Designing an antibody against a DUF3426 domain

The target is a DUF3426 domain-containing protein from unclassified Nitrososphaerota, possibly just one domain of it.

Target sequence: MPECAVELEGGEGAEVRGRVSVGYGGRYDGVSISAQVTGSNSLVSFESCNGRPAGGAKSRLFVPSGEMRDGVAEFVARVEPPVGGPHEIRVRAAIIEQHKEVESDTVFASRG

Its site spans strands carrying Ala5, Glu7, Arg19, Ser21 and Asp105, and loops carrying Met1, Glu3, Gly23 to Gly26, and Asp70. The binder is an antibody Fv.

Starting design: VH: EVKLVESGGDLVKPGGSLKLSCAASGFTFSDYYMSWVRQTPDKRLEWVATITANGGDTYYPDSVKGRFTISRDNAKNTLYLQIDSLKSEDTAIYFCARNYFPRVMGYWGQGTSVTVSS VL: DIVMTQSPATLSVTPGDRVSLSCRASQTISTSLHWYQQKSHESPRLLIKFASKLASGIPSRFSGSGSGSDFTLSINSVEPEDVGVYYCQNGFEYPLTFGGGTKLEIK

Backbone model:
């Protein structure tokens, strides 16, 4: 059964870098990536994915399947405004097929 | 039951060519990326090729690029590896693998043995 | 190319022991580290994907940890059937590369 996996790299400061992998060899619409900061009004702003500008999409980025590279979406995002103390970032990715979530993965990163 | 059965391994001379086949059954072949991985006599594993589910893209390490060609026939549920300009260092057991993720070999066949000797 | 280094080369244990096998990448690979088991006269089998996610059908005594460049495969109570060679694999970028293996044997 194909699935989805999220990986977060050790970003510094306000930067959030990650990768979403999809195990589908068949068709799907794309991947929805969402990110939240726990205990802060700050938002996660997506800057790029697979080297393409993401337009500063806030809290959620949709990556069409045609923009996945070898089943992978590598994203760069930023916490805005930066959080000065300890905090947690929750990142969830979901495979979208026919406008529905099929599979998902969630990871957490501690910062600060 | 997933099955992958490789064939076509043989004893060949340096400079020769060989075409390996992998017959797949028990799953929807066209939904999966497929790979070839070889195990040399010293038991080291070396990835040698990956092909996308529809056959549209292929990937190789520099050590075999230009000499090896991975291909697939989704109508026949068969994966192929054409190996040309064979060198002694190509001596190995060649495994066919069904990828779980594009870069993860989830299920492996039994392998076929290629020996390159003068 | 990302070089994967495994240690120890051979590990001799008694059934019931808890064991840990080490894998180090020459550069960061996030959690794109996969583990395979190869028993004598068999093909490799996927054990763990993405450093810590157990593959389907793998007993819960196996676990994996690590991120970045240092990774560990653990068996919390070794069984005789676990004898074999364990390989780690970089899945972060092409070329896909394997470690040299750790041979697990029973004393």
């Amino acid at each position: 059964m194909p699935e989805c996996a999220v990986e977060l790299e050790g970003g510094e400061g306000a930067e959030v870098r990650g990768r979403v992998s999809v195990g589908y060899g068949g068709r799907y619409d794309g991947v929805s990536i969402s990110a939240q900061v726990t205990g802060s009004n700050s938002l996660v702003s997506f800057e790029s994915c697979n080297g393409r500008p993401a337009g500063g999409a806030k809290s959620r980025l949709f990556v069409p399947s045609g923009e996945m590279r070898d089943g992978v979406a590598e994203f760069v995002a930023r916490v805005e405004p930066p959080v000065g103390g300890p905090h947690e970032i929750r990142v969830r990715a979901a495979i979208i097929e026919q406008h529905k979530e099929v599979e998902s993965d969630t990871v957490f990163a501690s910062r600060g | 039951e997933v099955k992958l059965v490789e064939s076509g391994g043989d004893l060949v001379k340096p400079g020769g060519s060989l075409k390996l086949s992998c017959a797949a059954s028990g799953f929807t072949f066209s939904d999966y990326y497929m790979s070839w991985v070889r195990q040399t006599p010293d038991k080291r594993l070396e990835w040698v090729a990956t092909i996308t589910a529809n056959g549209g893209d292929t990937y190789y390490p520099d050590s075999v690029k230009g000499r090896f060609t991975i291909s697939r026939d989704n109508a026949k549920n068969t994966l192929y590896l054409q190996i040309d300009s064979l060198k002694s260092e190509d001596t190995a057991i060649y495994f066919c693998a069904r990828n779980y993720f594009p870069r993860v070999m989830g299920y492996w066949g039994q392998g076929t043995s290629v020996t390159v000797s003068s | 190319d990302i070089v994967m280094t495994q240690s120890p080369a051979t590990l001799s244990v008694t059934p019931g022991d808890r064991v840990s096998l080490s894998c180090r990448a020459s550069q960061t690979i996030s959690t794109s580290l996969h583990w395979y088991q190869q028993k004598s006269h068999e093909s490799p089998r996927l054990l763990i994907k993405f450093a810590s996610k157990l593959a389907s059908g793998i007993p819960s005594r196996f676990s994996g940890s690590g991120s970045g460049s240092d990774f560990t495969l653990s068996i919390n109570s070794v069984e005789p059937e676990d004898v074999g060679v364990y390989y780690c694999q970089n899945g972060f970028e092409y070329p896909l590369t394997f470690g040299g293996g750790t041979k697990l044997e029973i004393k």

Binder residues are marked HC (heavy chain) or LC (light chain), numbered sequentially along each; unmarked residues are the target's. All structures and effects here are computed, not measured, and real binding may differ. Each design is built on, and compared with, the best design so far.

Is HC Y100L expected to increase affinity? HC Tyr100, in CDR-H3, lies against Glu3 and hydrogen-bonds to the Met1 backbone.

Result: Yes, an increase is expected, and the substitution is kept. Leucine still meets Glu3, but the Met1 bond goes, as does a backbone bond from LC Thr31 to Glu7. These losses do not explain the gain.

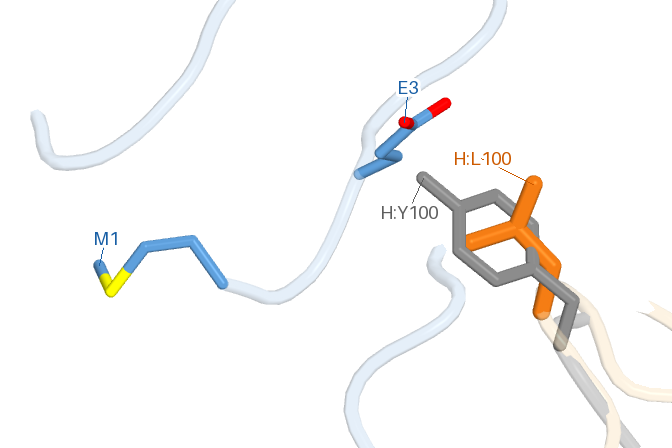
HC Y100L beside Met1 and Glu3, with the old side chain gray, the new one orange and target residues blue. Only one of the repeated predictions is pictured each time, with dashes for its possible hydrogen bonds; some don't hold up in repeat predictions, and the text doesn't count them.

Does HC Y32W cost us any binding? HC Tyr32, in CDR-H1, only grazes Met1.

Result: No cost is predicted; binding holds, and the tyrosine stays. Tryptophan brushes Met1, Pro2 and Gly23, probably too lightly to matter.

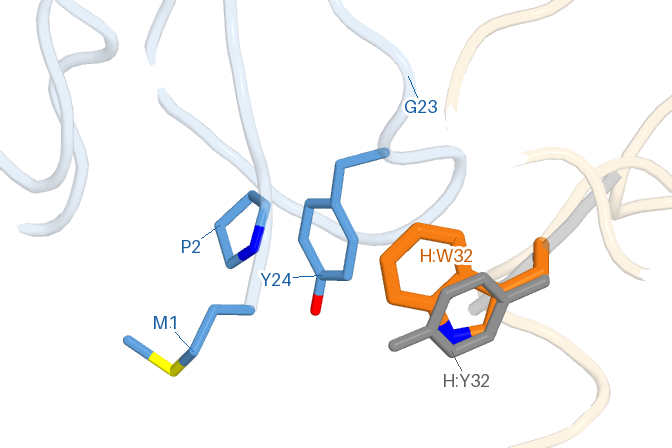
HC Y32W with Met1, Pro2, Gly23 and Tyr24.

How would binding shift with LC S30H and LC F92L? LC Ser30, in CDR-L1, skims Glu7, Leu8 and Glu9. LC Phe92, in CDR-L3, rests on Arg19 and bonds to it through the backbone.

Result: It would probably not shift, and neither is kept. Histidine settles against Glu9 while leucine loosens the Arg19 contact, so a gain and a loss may cancel.

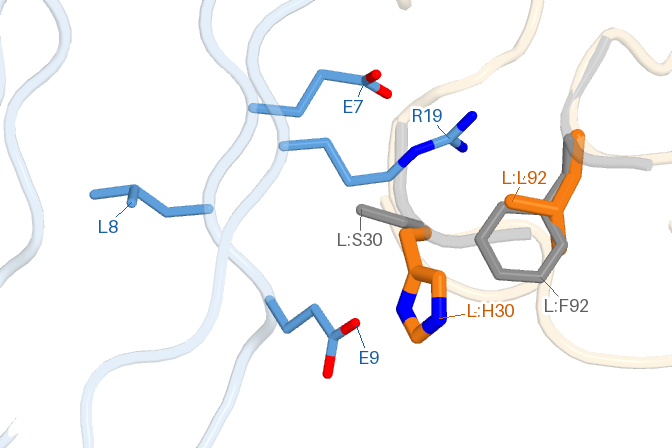
LC S30H and LC F92L with Glu7, Leu8, Glu9 and Arg19.

Is HC P102S beneficial, detrimental or neutral? HC Pro102, in CDR-H3, sits against Asp70.

Result: Detrimental, by prediction, although serine hydrogen-bonds to the side chain and backbone of Asp70. Proline's rigidity may shape the loop in a way worth more than these bonds.

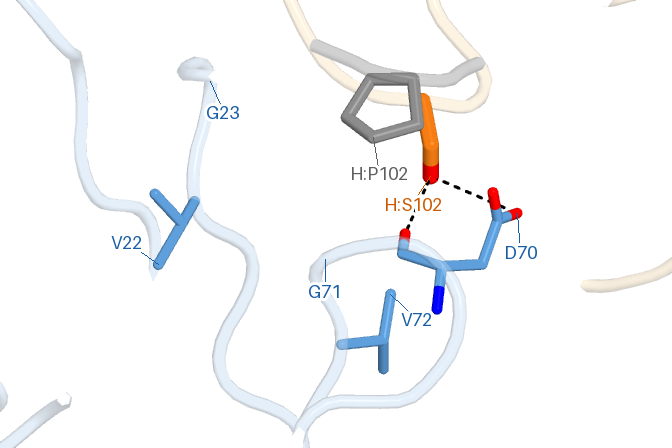
HC P102S with Val22, Gly23, Asp70 and Gly71.

What does LC E93S mean for binding? LC Glu93, in CDR-L3, has no lasting contact with the target.

Result: Unaltered binding is predicted, and the glutamate stays. Serine makes no steady contact either, which likely explains the indifference.

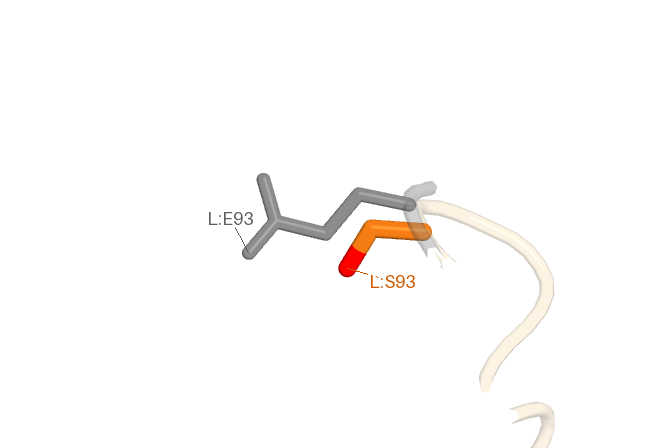
LC E93S, with no target residue near enough to draw.

Do LC F50Y and LC G91L damage binding? LC Phe50, in CDR-L2, covers Ala5 and Glu7, and LC Gly91, in CDR-L3, just reaches Arg19.

Result: They do; predicted binding suffers badly, and no reliable complex emerges. Either the added hydroxyl or the bulk replacing glycine could crowd the interface.

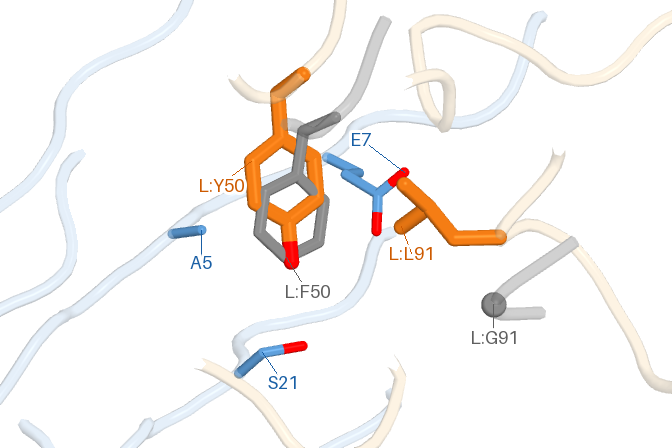
LC F50Y and LC G91L with Ala5, Glu7 and Ser21.

Is HC R103K expected to increase affinity? HC Arg103, in CDR-H3, forms a salt bridge with Asp70 but lies near the similarly charged Arg19.

Result: No; no change is expected, and the arginine stays. Lysine keeps the bridge and avoids Arg19, while LC Phe92 loses its backbone bond to Arg19, perhaps an even trade.

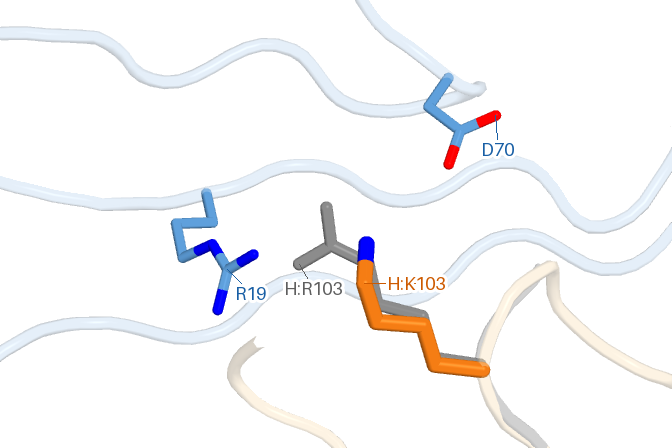
HC R103K with Arg19 and Asp70.

Do HC L100Y and LC S30D cost us any binding? HC Leu100 leans on Glu3, and LC Ser30 lightly touches Glu7, Leu8 and Glu9.

Result: Yes, a large loss is predicted, with no dependable placement on the target. The starting design docks with this tyrosine, so suspicion falls on the aspartate, which two nearby target glutamates could repel.

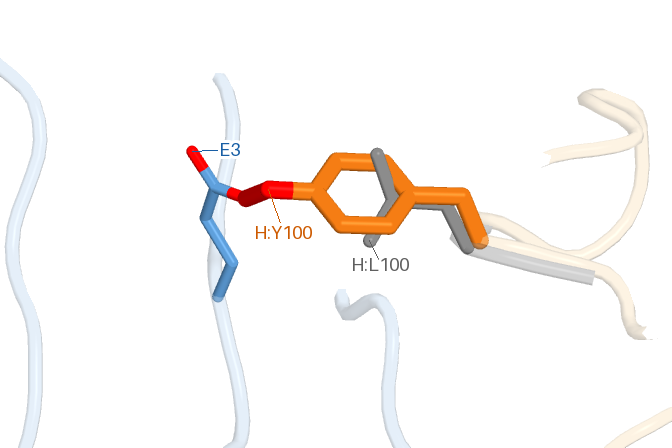
HC L100Y with Glu3.

How would binding shift with LC S32D? LC Ser32, in CDR-L1, hydrogen-bonds to Glu7 and Arg19.

Result: It would likely weaken sharply. Aspartate forms a salt bridge with Arg19 but puts negative charge beside Glu7, and the LC Phe92 backbone bond to Arg19 goes. A neutral hydroxyl seems better suited to sitting between opposite charges.

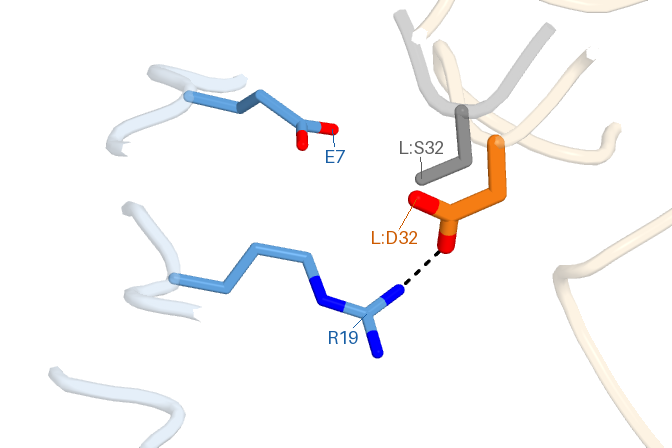
LC S32D with Glu7 and Arg19.

Which label fits HC R103F: beneficial, detrimental or neutral? HC Arg103 pairs with Asp70, close to Arg19.

Result: Detrimental, as modelled. Phenylalanine only brushes Arg19, Asp70 and Val72, and LC Tyr94 loses its hydrogen bond to Asp70. The salt bridge apparently outweighs any repulsion from Arg19.

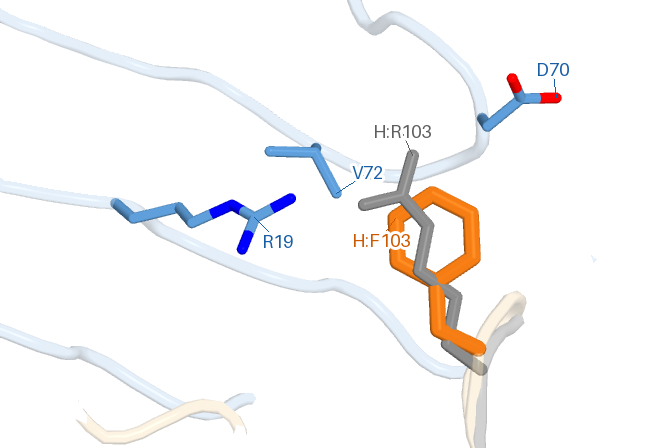
HC R103F with Arg19, Asp70 and Val72.

What is the binding consequence of HC L100D? HC Leu100 rests against Glu3.

Result: Reduced binding is predicted. Aspartate replaces a nonpolar contact with a negative charge next to Glu3, and the two probably repel.

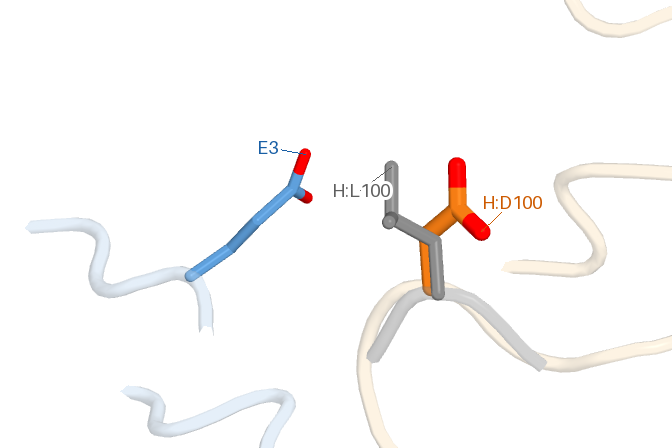
HC L100D with Glu3.

Do HC R103F and LC K49R damage binding? HC Arg103 forms a salt bridge with Asp70, and the framework residue LC Lys49 forms one with Glu3.

Result: They do; predicted binding suffers. The new arginine preserves the Glu3 bridge. Phenylalanine merely lies against Asp70, which also loses hydrogen bonds from HC Tyr33 and LC Tyr94. Since HC R103F hurts alone, it is the likely cause.

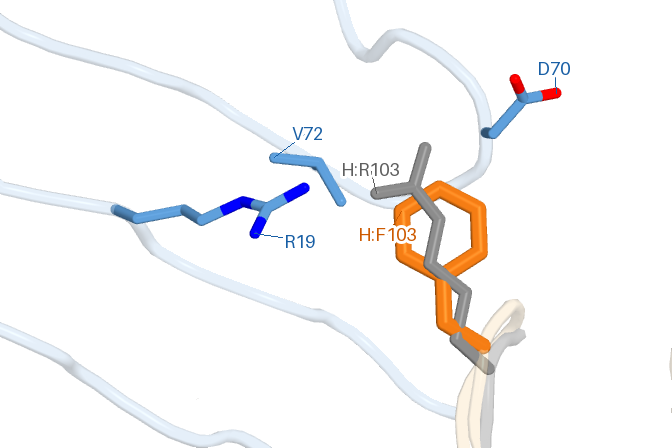
HC R103F with Arg19, Asp70 and Val72.

Are HC F101Y and HC P102Y expected to increase affinity? HC Phe101, in CDR-H3, nestles among Glu3, Cys4, Ala5, Ser21, Val22 and Gly23, while HC Pro102 meets Asp70.

Result: No; a large decrease is expected, and the binder finds no convincing position. The larger side chains may not fit, or the loop may need its proline; the pair cannot separate these causes.

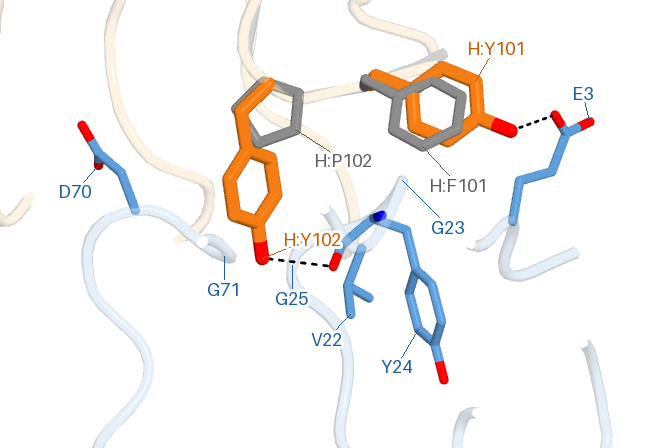
HC F101Y and HC P102Y with Glu3, Val22, Gly23 and Asp70.

Do HC P102N and LC K53I cost us any binding? HC Pro102 touches Asp70, and LC Lys53, in CDR-L2, forms a salt bridge with Asp105.

Result: Yes, a heavy loss is predicted, without a trustworthy complex. Asparagine lacks proline's rigidity and isoleucine cannot form the bridge, so either could contribute.

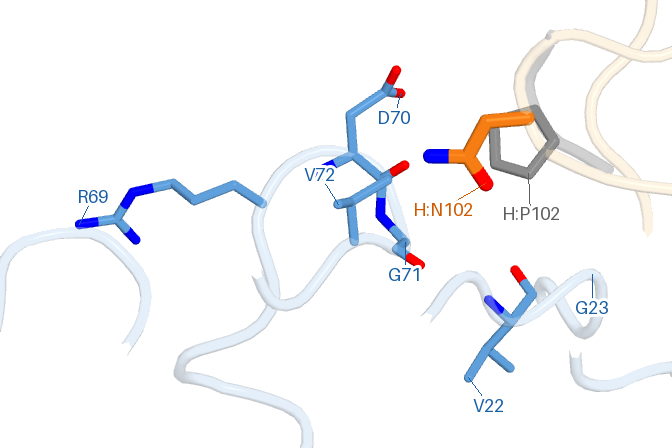
HC P102N, overlaid on the earlier design's pose, with Gly23, Arg69, Asp70 and Gly71.

How would binding shift with HC Y32W and LC Y94R? HC Tyr32 grazes Met1, and LC Tyr94, in CDR-L3, hydrogen-bonds to Asp70.

Result: It would probably strengthen, and both are carried forward. Tryptophan brushes Met1 and Gly23, while arginine forms a salt bridge with Asp70. Because HC Y32W alone is neutral, the added charge pair is the likelier source of the gain.

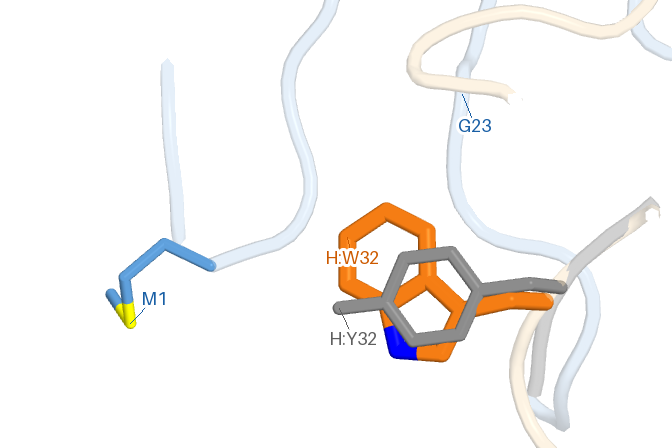
HC Y32W with Met1 and Gly23.

Is HC F101L beneficial, detrimental or neutral? HC Phe101 spans Glu3 to Ala5 and Ser21 to Gly23.

Result: Strongly detrimental, by prediction. Leucine no longer reaches Cys4 or Gly23. Some new contacts form elsewhere, but hydrogen bonds from HC Asp31 to Tyr24 and HC Tyr33 to Asp70 disappear. The broad, flat ring probably seats the binder in a way leucine cannot.

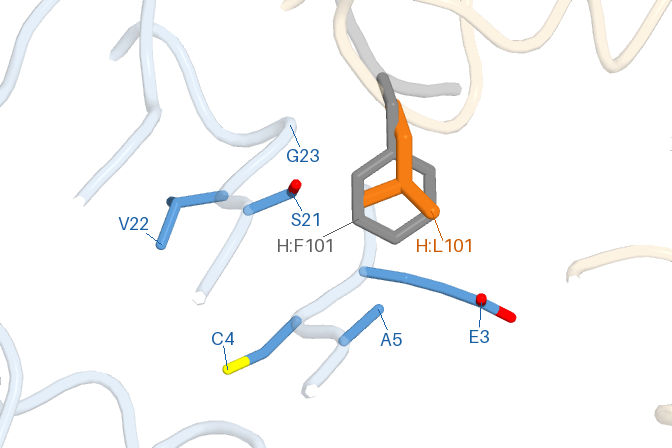
HC F101L with Glu3, Cys4, Ala5, Ser21, Val22 and Gly23.

What do HC L100Y and HC F101L together mean for binding? HC Leu100 contacts Glu3, and HC Phe101 covers the patch around Ala5 and Val22.

Result: Greatly reduced binding is predicted, with no reliable docked structure. Each is unfavorable separately, and a ring at the neighboring position apparently cannot replace the phenylalanine.

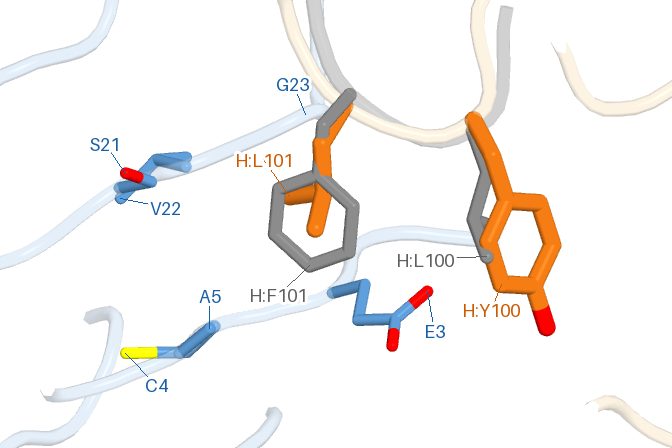
HC L100Y and HC F101L with Glu3, Ala5, Ser21 and Val22.

Does HC R103K damage binding now that HC Trp32 and LC Arg94 are present? HC Arg103 still pairs with Asp70 near Arg19.

Result: It doesn't; predicted binding improves, and the lysine is kept. It retains both the bridge and the closeness to Arg19, while LC Phe92 loses its backbone bond to Arg19. The contacts do not explain the gain, but the earlier neutral result suggests that the surrounding residues matter.

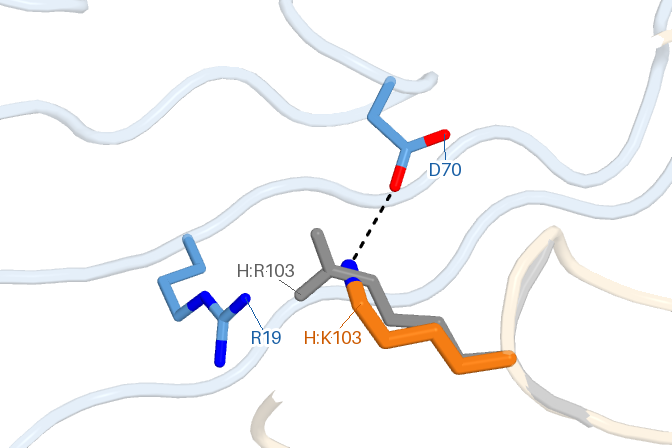
HC R103K with Arg19 and Asp70.

The best design overall carries HC Y32W, HC Y100L, HC R103K and LC Y94R. It is predicted to bind far better than the starting design, with a confidently modelled interface.

Final design: VH: EVKLVESGGDLVKPGGSLKLSCAASGFTFSDWYMSWVRQTPDKRLEWVATITANGGDTYYPDSVKGRFTISRDNAKNTLYLQIDSLKSEDTAIYFCARNLFPKVMGYWGQGTSVTVSS VL: DIVMTQSPATLSVTPGDRVSLSCRASQTISTSLHWYQQKSHESPRLLIKFASKLASGIPSRFSGSGSGSDFTLSINSVEPEDVGVYYCQNGFERPLTFGGGTKLEIK

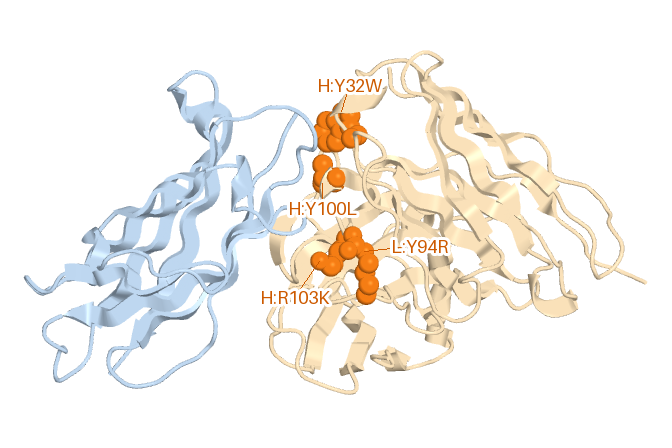
The final complex, with the target pale blue, the binder pale orange and side chains that differ from the start as orange spheres.

For this target, the predictions favor phenylalanine at HC 101, covering Glu3 to Ala5 and Ser21 to Gly23, flanked by leucine at HC 100 and proline at HC 102. They favor positive charge around Asp70, from lysine at HC 103 and arginine at LC 94, and a small neutral hydrogen-bonding residue, serine, at LC 32 facing Glu7. The best design also retains LC Phe50 over Ala5 and the bridges from LC Lys49 to Glu3 and LC Lys53 to Asp105, though none is tested alone. The predictions disfavor acidic side chains near Glu3 or Glu7, shrinking HC Phe101, replacing HC Pro102 and removing the charge at HC 103.